# Side-chain substitutions in a nanobody modelled against a DUF3343 protein

A lysine standing among valines and aromatic residues marked the strands of this site, which also took in nearby loops and part of a helix. The target was a DUF3343 domain-containing protein from a Spirochaetota bacterium, possibly a single domain of it, and the binder was a 126-residue nanobody. All structures and effects on binding were computed, and none was measured.

Target sequence: MNYYLLLLPSVHDVMKAEKILLNAGVNLNVIATPREISHNCGVVIRFESSNLHKLLALLEELPVEKKVFKKVDDNVYVEVIQE

Starting nanobody: QVQLQESGGGLVQAGGSLRLSCAASGSNFRILSMGWYRQAPGKEREFVAGIERDGSTDYADSVKGRFTISRDNAKNTVYLQMNSLKPEDTAVYYCAVLAPRPPSSGGRLLKAYRYWGQGTQVTVSS

Modelled complex:
Amino acid sequence: MNYYLLLLPSVHDVMKAEKILLNAGVNLNVIATPREISHNCGVVIRFESSNLHKLLALLEELPVEKKVFKKVDDNVYVEVIQE
Amino acid sequence: QVQLQESGGGLVQAGGSLRLSCAASGSNFRILSMGWYRQAPGKEREFVAGIERDGSTDYADSVKGRFTISRDNAKNTVYLQMNSLKPEDTAVYYCAVLAPRPPSSGGRLLKAYRYWGQGTQVTVSS
């Protein structure tokens, strides 16, 4: 299984998102933001890629900017864009 | 731009098998991941199976042990072998790929987009 990283604007937003997702049974880890990603918040949520749509639906109640990244190689990340 | 061509759907009796195929074309970019989703009437589209470029796989709990995903990186083609089919597997099956969009400024592949096929109907009769 592949993992995504959810980037949120603040640690407070990460804590809120973590609570919502854990209450809904979504497996996740809160980890340090990889250095390769330019972001103001030092922590991100790692979750299984199969849960992306469920995660985004659950977090509609948290109206903040959300970015999703995927690791594609050692020290290489890409932003996954929804169209 | 990535174009997806799906095949292999159809009508099958419960307990039967089908093999879906999806070929990705349109650009020479490395496809990062490939997979299948499905949507039954009146339901939301759901994940079925995914496969990464390195061959690692993931499956929805409802299909584990019955479905097998594979890919041919040389052909940019993903396959879904569906065995022991049940009426609840009836749905439109969508191929999905995650691929970078060229040219990305700044050198590294910083953005990737999900592309969808038009879908192929799978109907499992009881």

Numbering ran sequentially along each chain, without an antibody scheme. Each design was made from, and compared with, the best one so far, termed the reference. All substitutions were in the binder.

## 1. Pro100→Tyr

Pro100, in CDR3, had no stable contact with the target. Pro100→Tyr was predicted to favor binding strongly and became the reference. The tyrosine lay against target Val72 and Val78, probably covering a hydrophobic patch that proline had left unused. The pose also shifted: binder Tyr37 and Phe47 made new contacts with target His53, and binder Glu52 hydrogen-bonded to target Tyr4, while some packing against target Met1, Asn2 and Ser50 was lost.

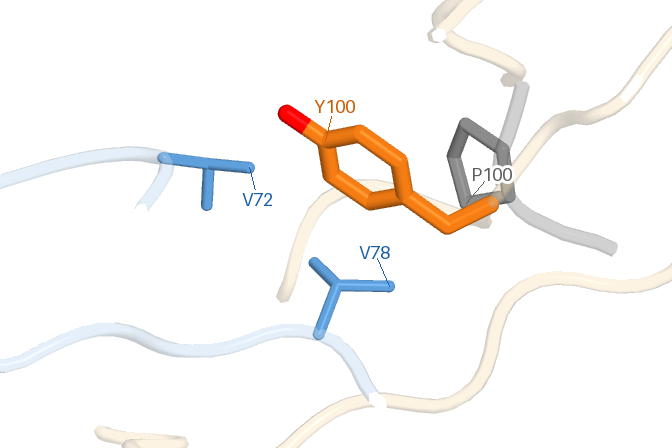
Pro100→Tyr beside target Val72 and Val78, with the old side chain gray, the new one orange and target residues blue. Dashes in these pictures mark polar contacts in a single prediction; a bond that most other predictions lack is treated as absent in the text.

## 2. Leu109→Phe

Leu109, in CDR3, rested against target Phe69 and Tyr77. The model indicated severely impaired binding for Leu109→Phe, and the reference was kept. The variant could not be placed reliably, suggesting that a rigid ring fitted between these aromatics less well than leucine.

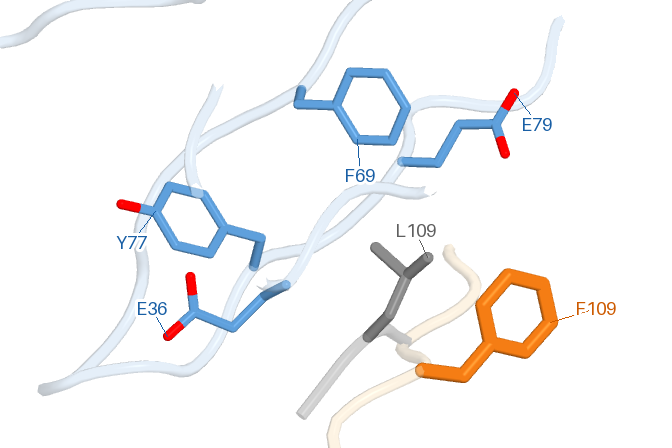
Leu109→Phe, laid onto the earlier pose, with target Glu36, Phe69, Tyr77 and Glu79.

## 3. Asp58→Tyr/Tyr100→Lys

Asp58, in CDR2, touched target Ser50 and hydrogen-bonded to His53, while binder Tyr100 covered the target valines. The variant's engagement was predicted to fade sharply, and it was discarded. No dependable pose emerged. Losing the carboxylate or putting a charge on the hydrophobic patch could each have been responsible.

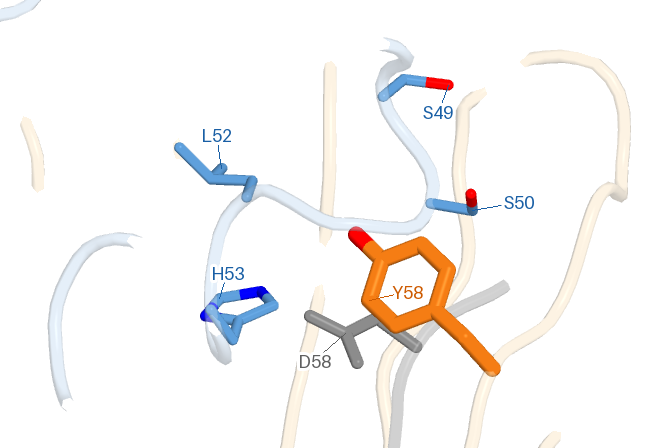
Asp58→Tyr with target Ser49, Ser50, Leu52 and His53.

## 4. Asp54→Ser

Asp54, in CDR2, lay against target Asn2 and hydrogen-bonded to it. Asp54→Ser was predicted to disfavor binding strongly and was not kept. Serine preserved the hydrogen bond but not the packing, and binder Lys111 lost contact with target Ile81. Aspartate's size or charge may have mattered, although these small changes did not fully explain the drop.

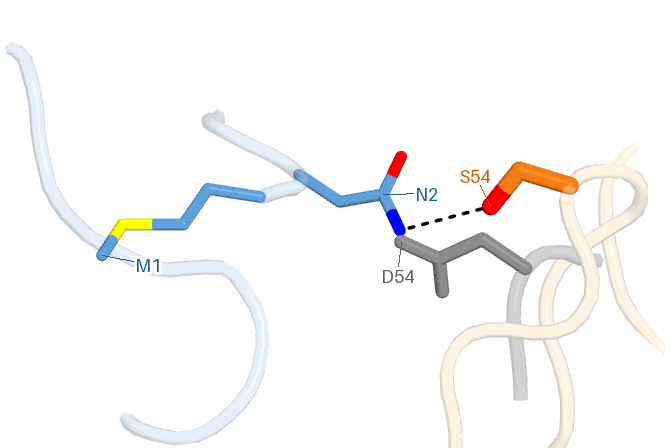
Asp54→Ser with target Met1 and Asn2.

## 5. Asp58→Ser/Tyr113→Met

Asp58 contacted target Ser50 and His53, and Tyr113, in CDR3, leaned on target Ile81. Modelling gave much poorer binding for the pair, leaving the reference unchanged. Ser58 lacked the bond to His53, and Met113 only grazed Ile81. Binder Ala112 also lost its backbone bond to Ile81, although binder Arg114 reached target Glu83. Either weakened region could have accounted for the result.

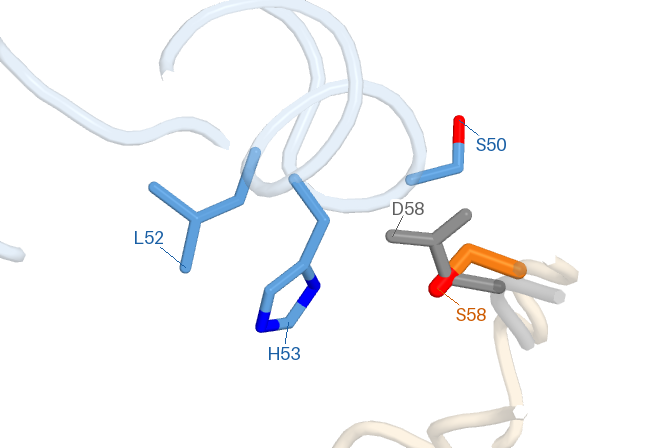
Asp58→Ser with target Ser50, Leu52 and His53.

## 6. Ala112→Leu

Ala112, in CDR3, formed backbone hydrogen bonds with target Glu79 and Ile81. Predicted engagement fell steeply with Ala112→Leu, which was dropped. The complex had no reliable pose. Backbone pairing holds two chains close together, so there was probably little room for a larger side chain.

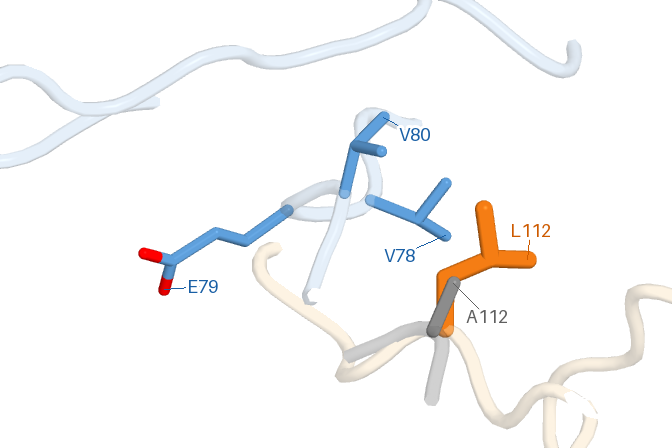
Ala112→Leu with target Val78, Glu79 and Val80.

## 7. Arg108→Pro

Arg108, in CDR3, touched target Glu36 and paired with Tyr77 through the backbone. Arg108→Pro was predicted to disfavor binding and was set aside. Both contacts persisted, so they did not explain the outcome. Removing a positive charge near Glu36, or stiffening the loop, may have contributed.

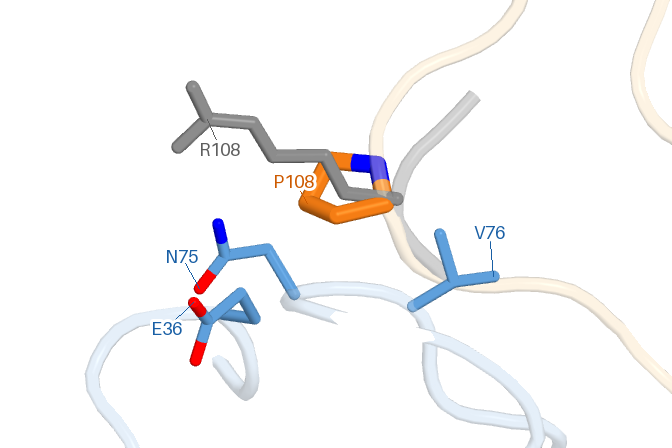
Arg108→Pro with target Glu36, Asn75 and Val76.

## 8. Leu32→Val

Leu32, in CDR1, sat against target Lys70. The model reported improved binding for Leu32→Val, making it the reference. Valine kept that contact, while binder Glu52 gained packing with target Asn2 and binder Ala112 with target Val78. The shorter side chain perhaps let the neighboring loops settle closer.

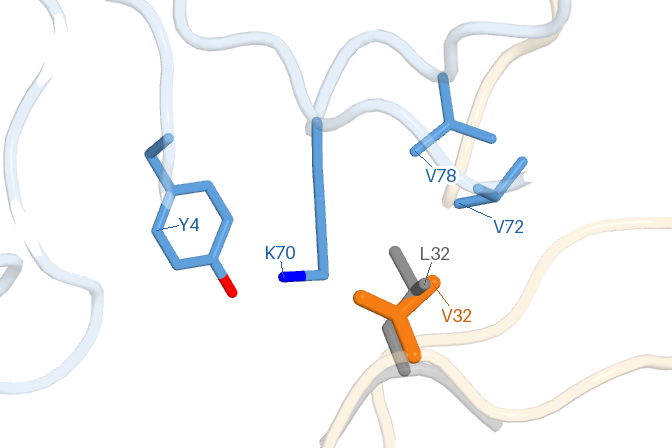
Leu32→Val with target Tyr4, Lys70, Val72 and Val78.

## 9. Val32→Phe/Tyr100→Trp

Val32 touched target Lys70, and Tyr100 met target Val72 and Val78. This variant's engagement was expected to weaken greatly, and the reference stood. No trustworthy pose was obtained. Enlarging both residues may have overcrowded this part of the interface, though neither substitution was tested alone.

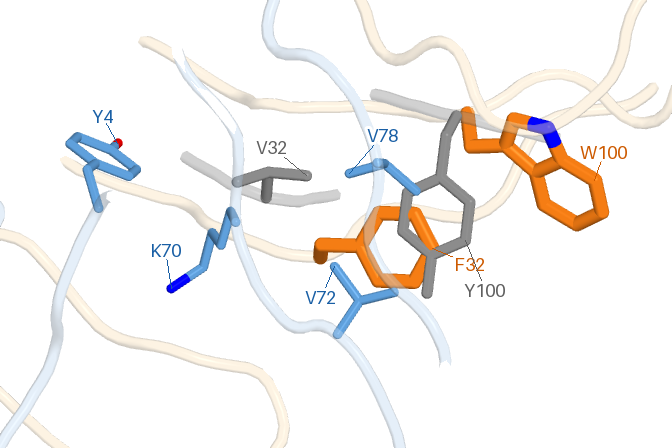
Val32→Phe/Tyr100→Trp with target Tyr4, Lys70, Val72 and Val78.

## 10. Arg53→Asp/Arg114→Tyr

Arg53, in CDR2, had no persistent target contact, and Arg114, in CDR3, only brushed target Val80. Together the substitutions were predicted to favor binding, and both were carried forward. Asp53 formed a salt bridge with target Lys70 and a hydrogen bond with Asn2, although binder Glu52 lost its packing on Asn2. Tyr114 settled onto target Val80. An acid facing lysine and a ring facing valine were both plausible gains, and their shares could not be separated.

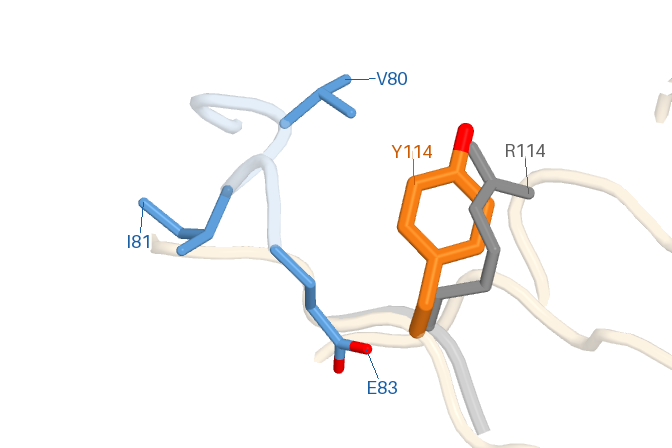
Arg114→Tyr with target Val80, Ile81 and Glu83.

## 11. Asp58→Glu/Gly107→Ala

In this reference, Asp58 touched only target Ser50, and Gly107, in CDR3, skimmed target Val76. Computed binding improved, and the variant became the reference. Glu58 extended along target Ser50 to His53, hydrogen-bonding to His53 and to the backbone of Leu52, His53 and Lys54. The extra methylene apparently brought the carboxylate to the start of the helix, where free backbone amides suit a negative charge. Ala107 remained marginal, so the contacts pointed to Glu58 without isolating its effect.

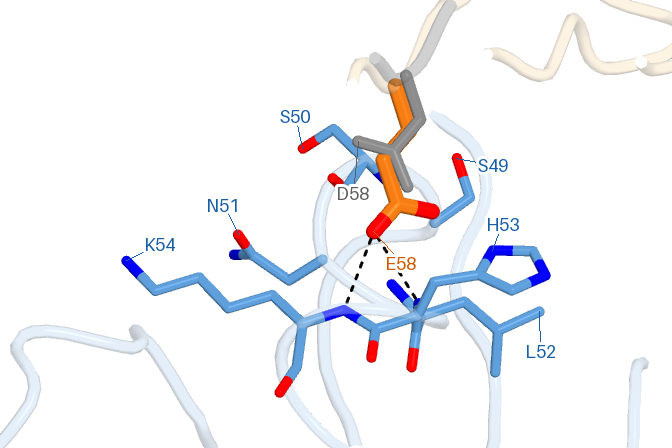
Asp58→Glu with target Ser49, Ser50, Asn51, Leu52, His53 and Lys54.

## 12. Asp53→Asn/Leu109→Phe

Asp53 bonded to target Asn2 and Lys70, and Leu109 lay against target Phe69 and Tyr77. Engagement was predicted to decline steeply, and neither substitution was retained. The neutral Asn53 held no stable contact, and Phe109 exchanged target Tyr77 for Glu79. The pose shifted, breaking the Tyr37 hydrogen bond and Phe47 packing to target His53, and the Glu52 bond to target Tyr4. Leu109→Phe had been harmful alone in design 2, so the cost of losing the charge remained uncertain.

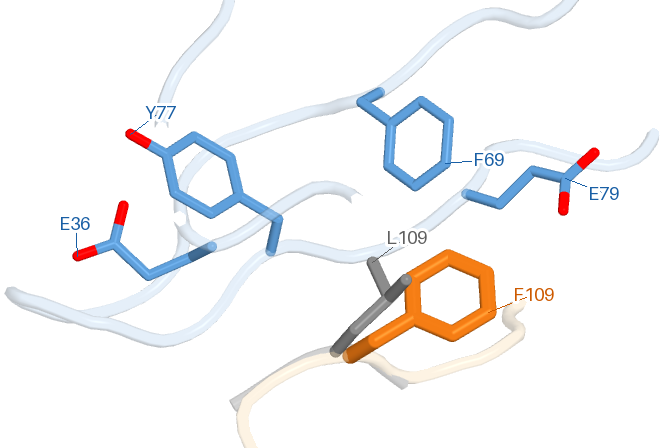
Leu109→Phe with target Glu36, Phe69, Tyr77 and Glu79.

## 13. Leu110→Ile

Leu110, in CDR3, contacted target Val76 and Val78 and made backbone bonds with Tyr77 and Glu79. Leu110→Ile had a roughly neutral predicted influence on binding, and leucine stayed. Isoleucine lost Val78 but kept Val76 and the backbone bonds, which apparently sufficed.

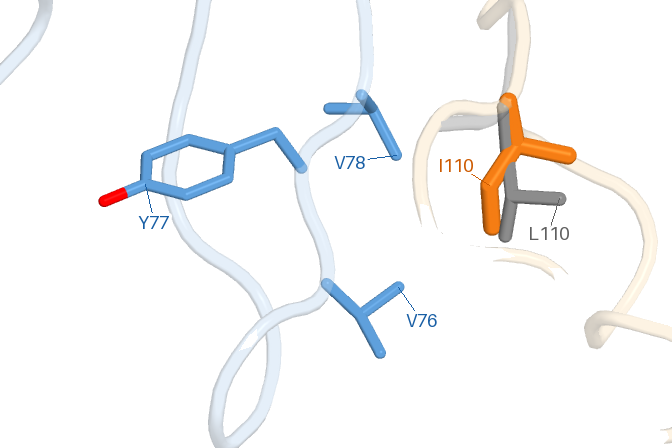
Leu110→Ile with target Val76, Tyr77 and Val78.

## 14. Glu58→Asp/Leu110→Lys

Glu58 bonded to the start of the target helix, and Leu110 covered target Val76 and Val78. The model showed heavily impaired binding, and the pair was rejected. Asp58 retained Ser50 and His53 but lost the helix backbone bonds, and binder Tyr37 no longer packed against target His53. Lys110 kept the backbone pairing but left both valines. The shorter acid and the loss of hydrophobic cover may both have contributed.

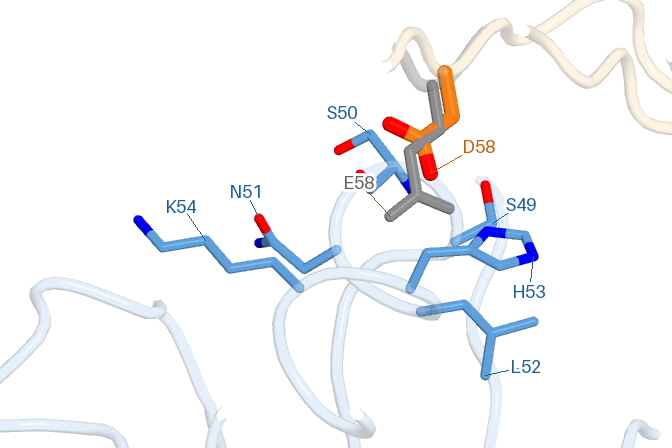
Glu58→Asp with target Ser49, Ser50, Asn51, Leu52, His53 and Lys54.

## 15. Ala112→Ile

Ala112 now touched target Val78 besides pairing with Glu79 and Ile81. The Ala112→Ile variant was predicted to engage far more weakly and was not adopted. Isoleucine kept these contacts, but binder Leu110 lost target Val76 and binder Tyr114 lost target Val80. As with leucine in design 6, bulk seemed the likely cause, here displacing neighboring side chains.

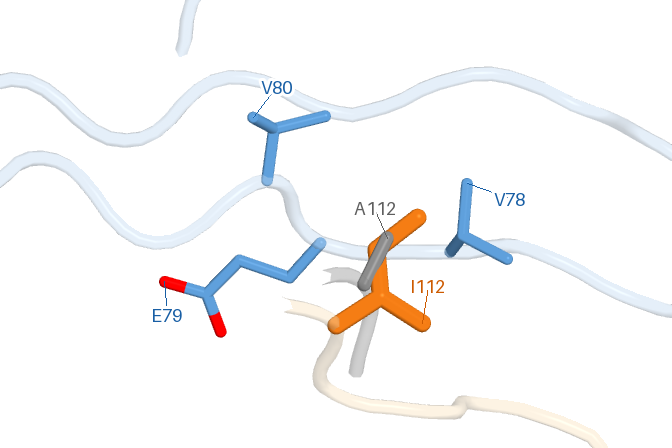
Ala112→Ile with target Val78, Glu79 and Val80.

## 16. Tyr100→Ile/Leu109→Trp

Tyr100 rested on target Val72 and Val78, and Leu109 on target Phe69 and Tyr77. The pair was predicted to disfavor binding strongly, and the reference was retained. Ile100 still reached both valines, whereas Trp109 made no lasting contact. Binder Glu52 and Asp54 lost hydrogen bonds to target Asn2, although binder Arg30 gained a salt bridge with target Asp73. The result was consistent with poor tolerance of rings at position 109, but Ile100 could have shared the cost.

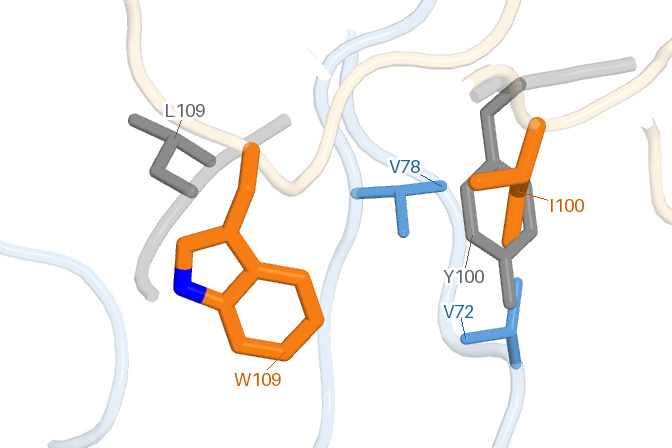
Tyr100→Ile/Leu109→Trp with target Val72 and Val78, the old binder laid onto the new pose.

## The best design and the target's preferences

Design 11 was the best overall, with a confidently modelled interface and far better predicted binding than the starting nanobody. It carried Leu32→Val/Arg53→Asp/Asp58→Glu/Pro100→Tyr/Gly107→Ala/Arg114→Tyr.

Final nanobody: QVQLQESGGGLVQAGGSLRLSCAASGSNFRIVSMGWYRQAPGKEREFVAGIEDDGSTEYADSVKGRFTISRDNAKNTVYLQMNSLKPEDTAVYYCAVLAYRPPSSGARLLKAYYYWGQGTQVTVSS

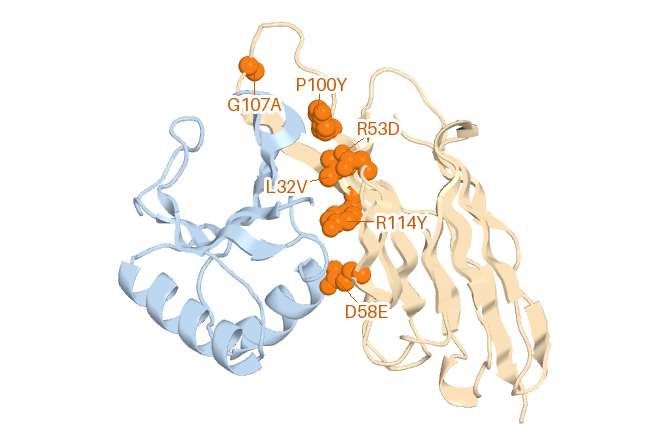
The final complex, with the target pale blue, the binder pale orange and side chains differing from the start as orange spheres.

The predictions favored a CDR3 that paired its backbone with target Tyr77, Glu79 and Ile81 through binder positions 108, 110 and 112, flanked by closely fitted hydrophobic side chains. Tyr100 over target Val72 and Val78 gave the largest gain from a single substitution. Leucine suited position 109, leucine or isoleucine suited 110, and 112 was best left as alanine. Tyr113 and Tyr114 covered target Ile81 and Val80, with support only from paired substitutions.

On the polar side, the predictions favored an acidic CDR2: Glu52 and Asp53 facing target Lys70, Asp54 at target Asn2, and Glu58 reaching the helix backbone. Compact Val32 was preferred beside target Lys70, and framework Tyr37 and Phe47 held target His53.

They argued against bulk at binder position 112, rings at 109, proline at 108 and serine at 54. Less certainly, since the substitutions came in pairs, they also disfavored lysine over the target's valines, larger rings at 32 and 100, and shortening or neutralizing the acids at 53 and 58.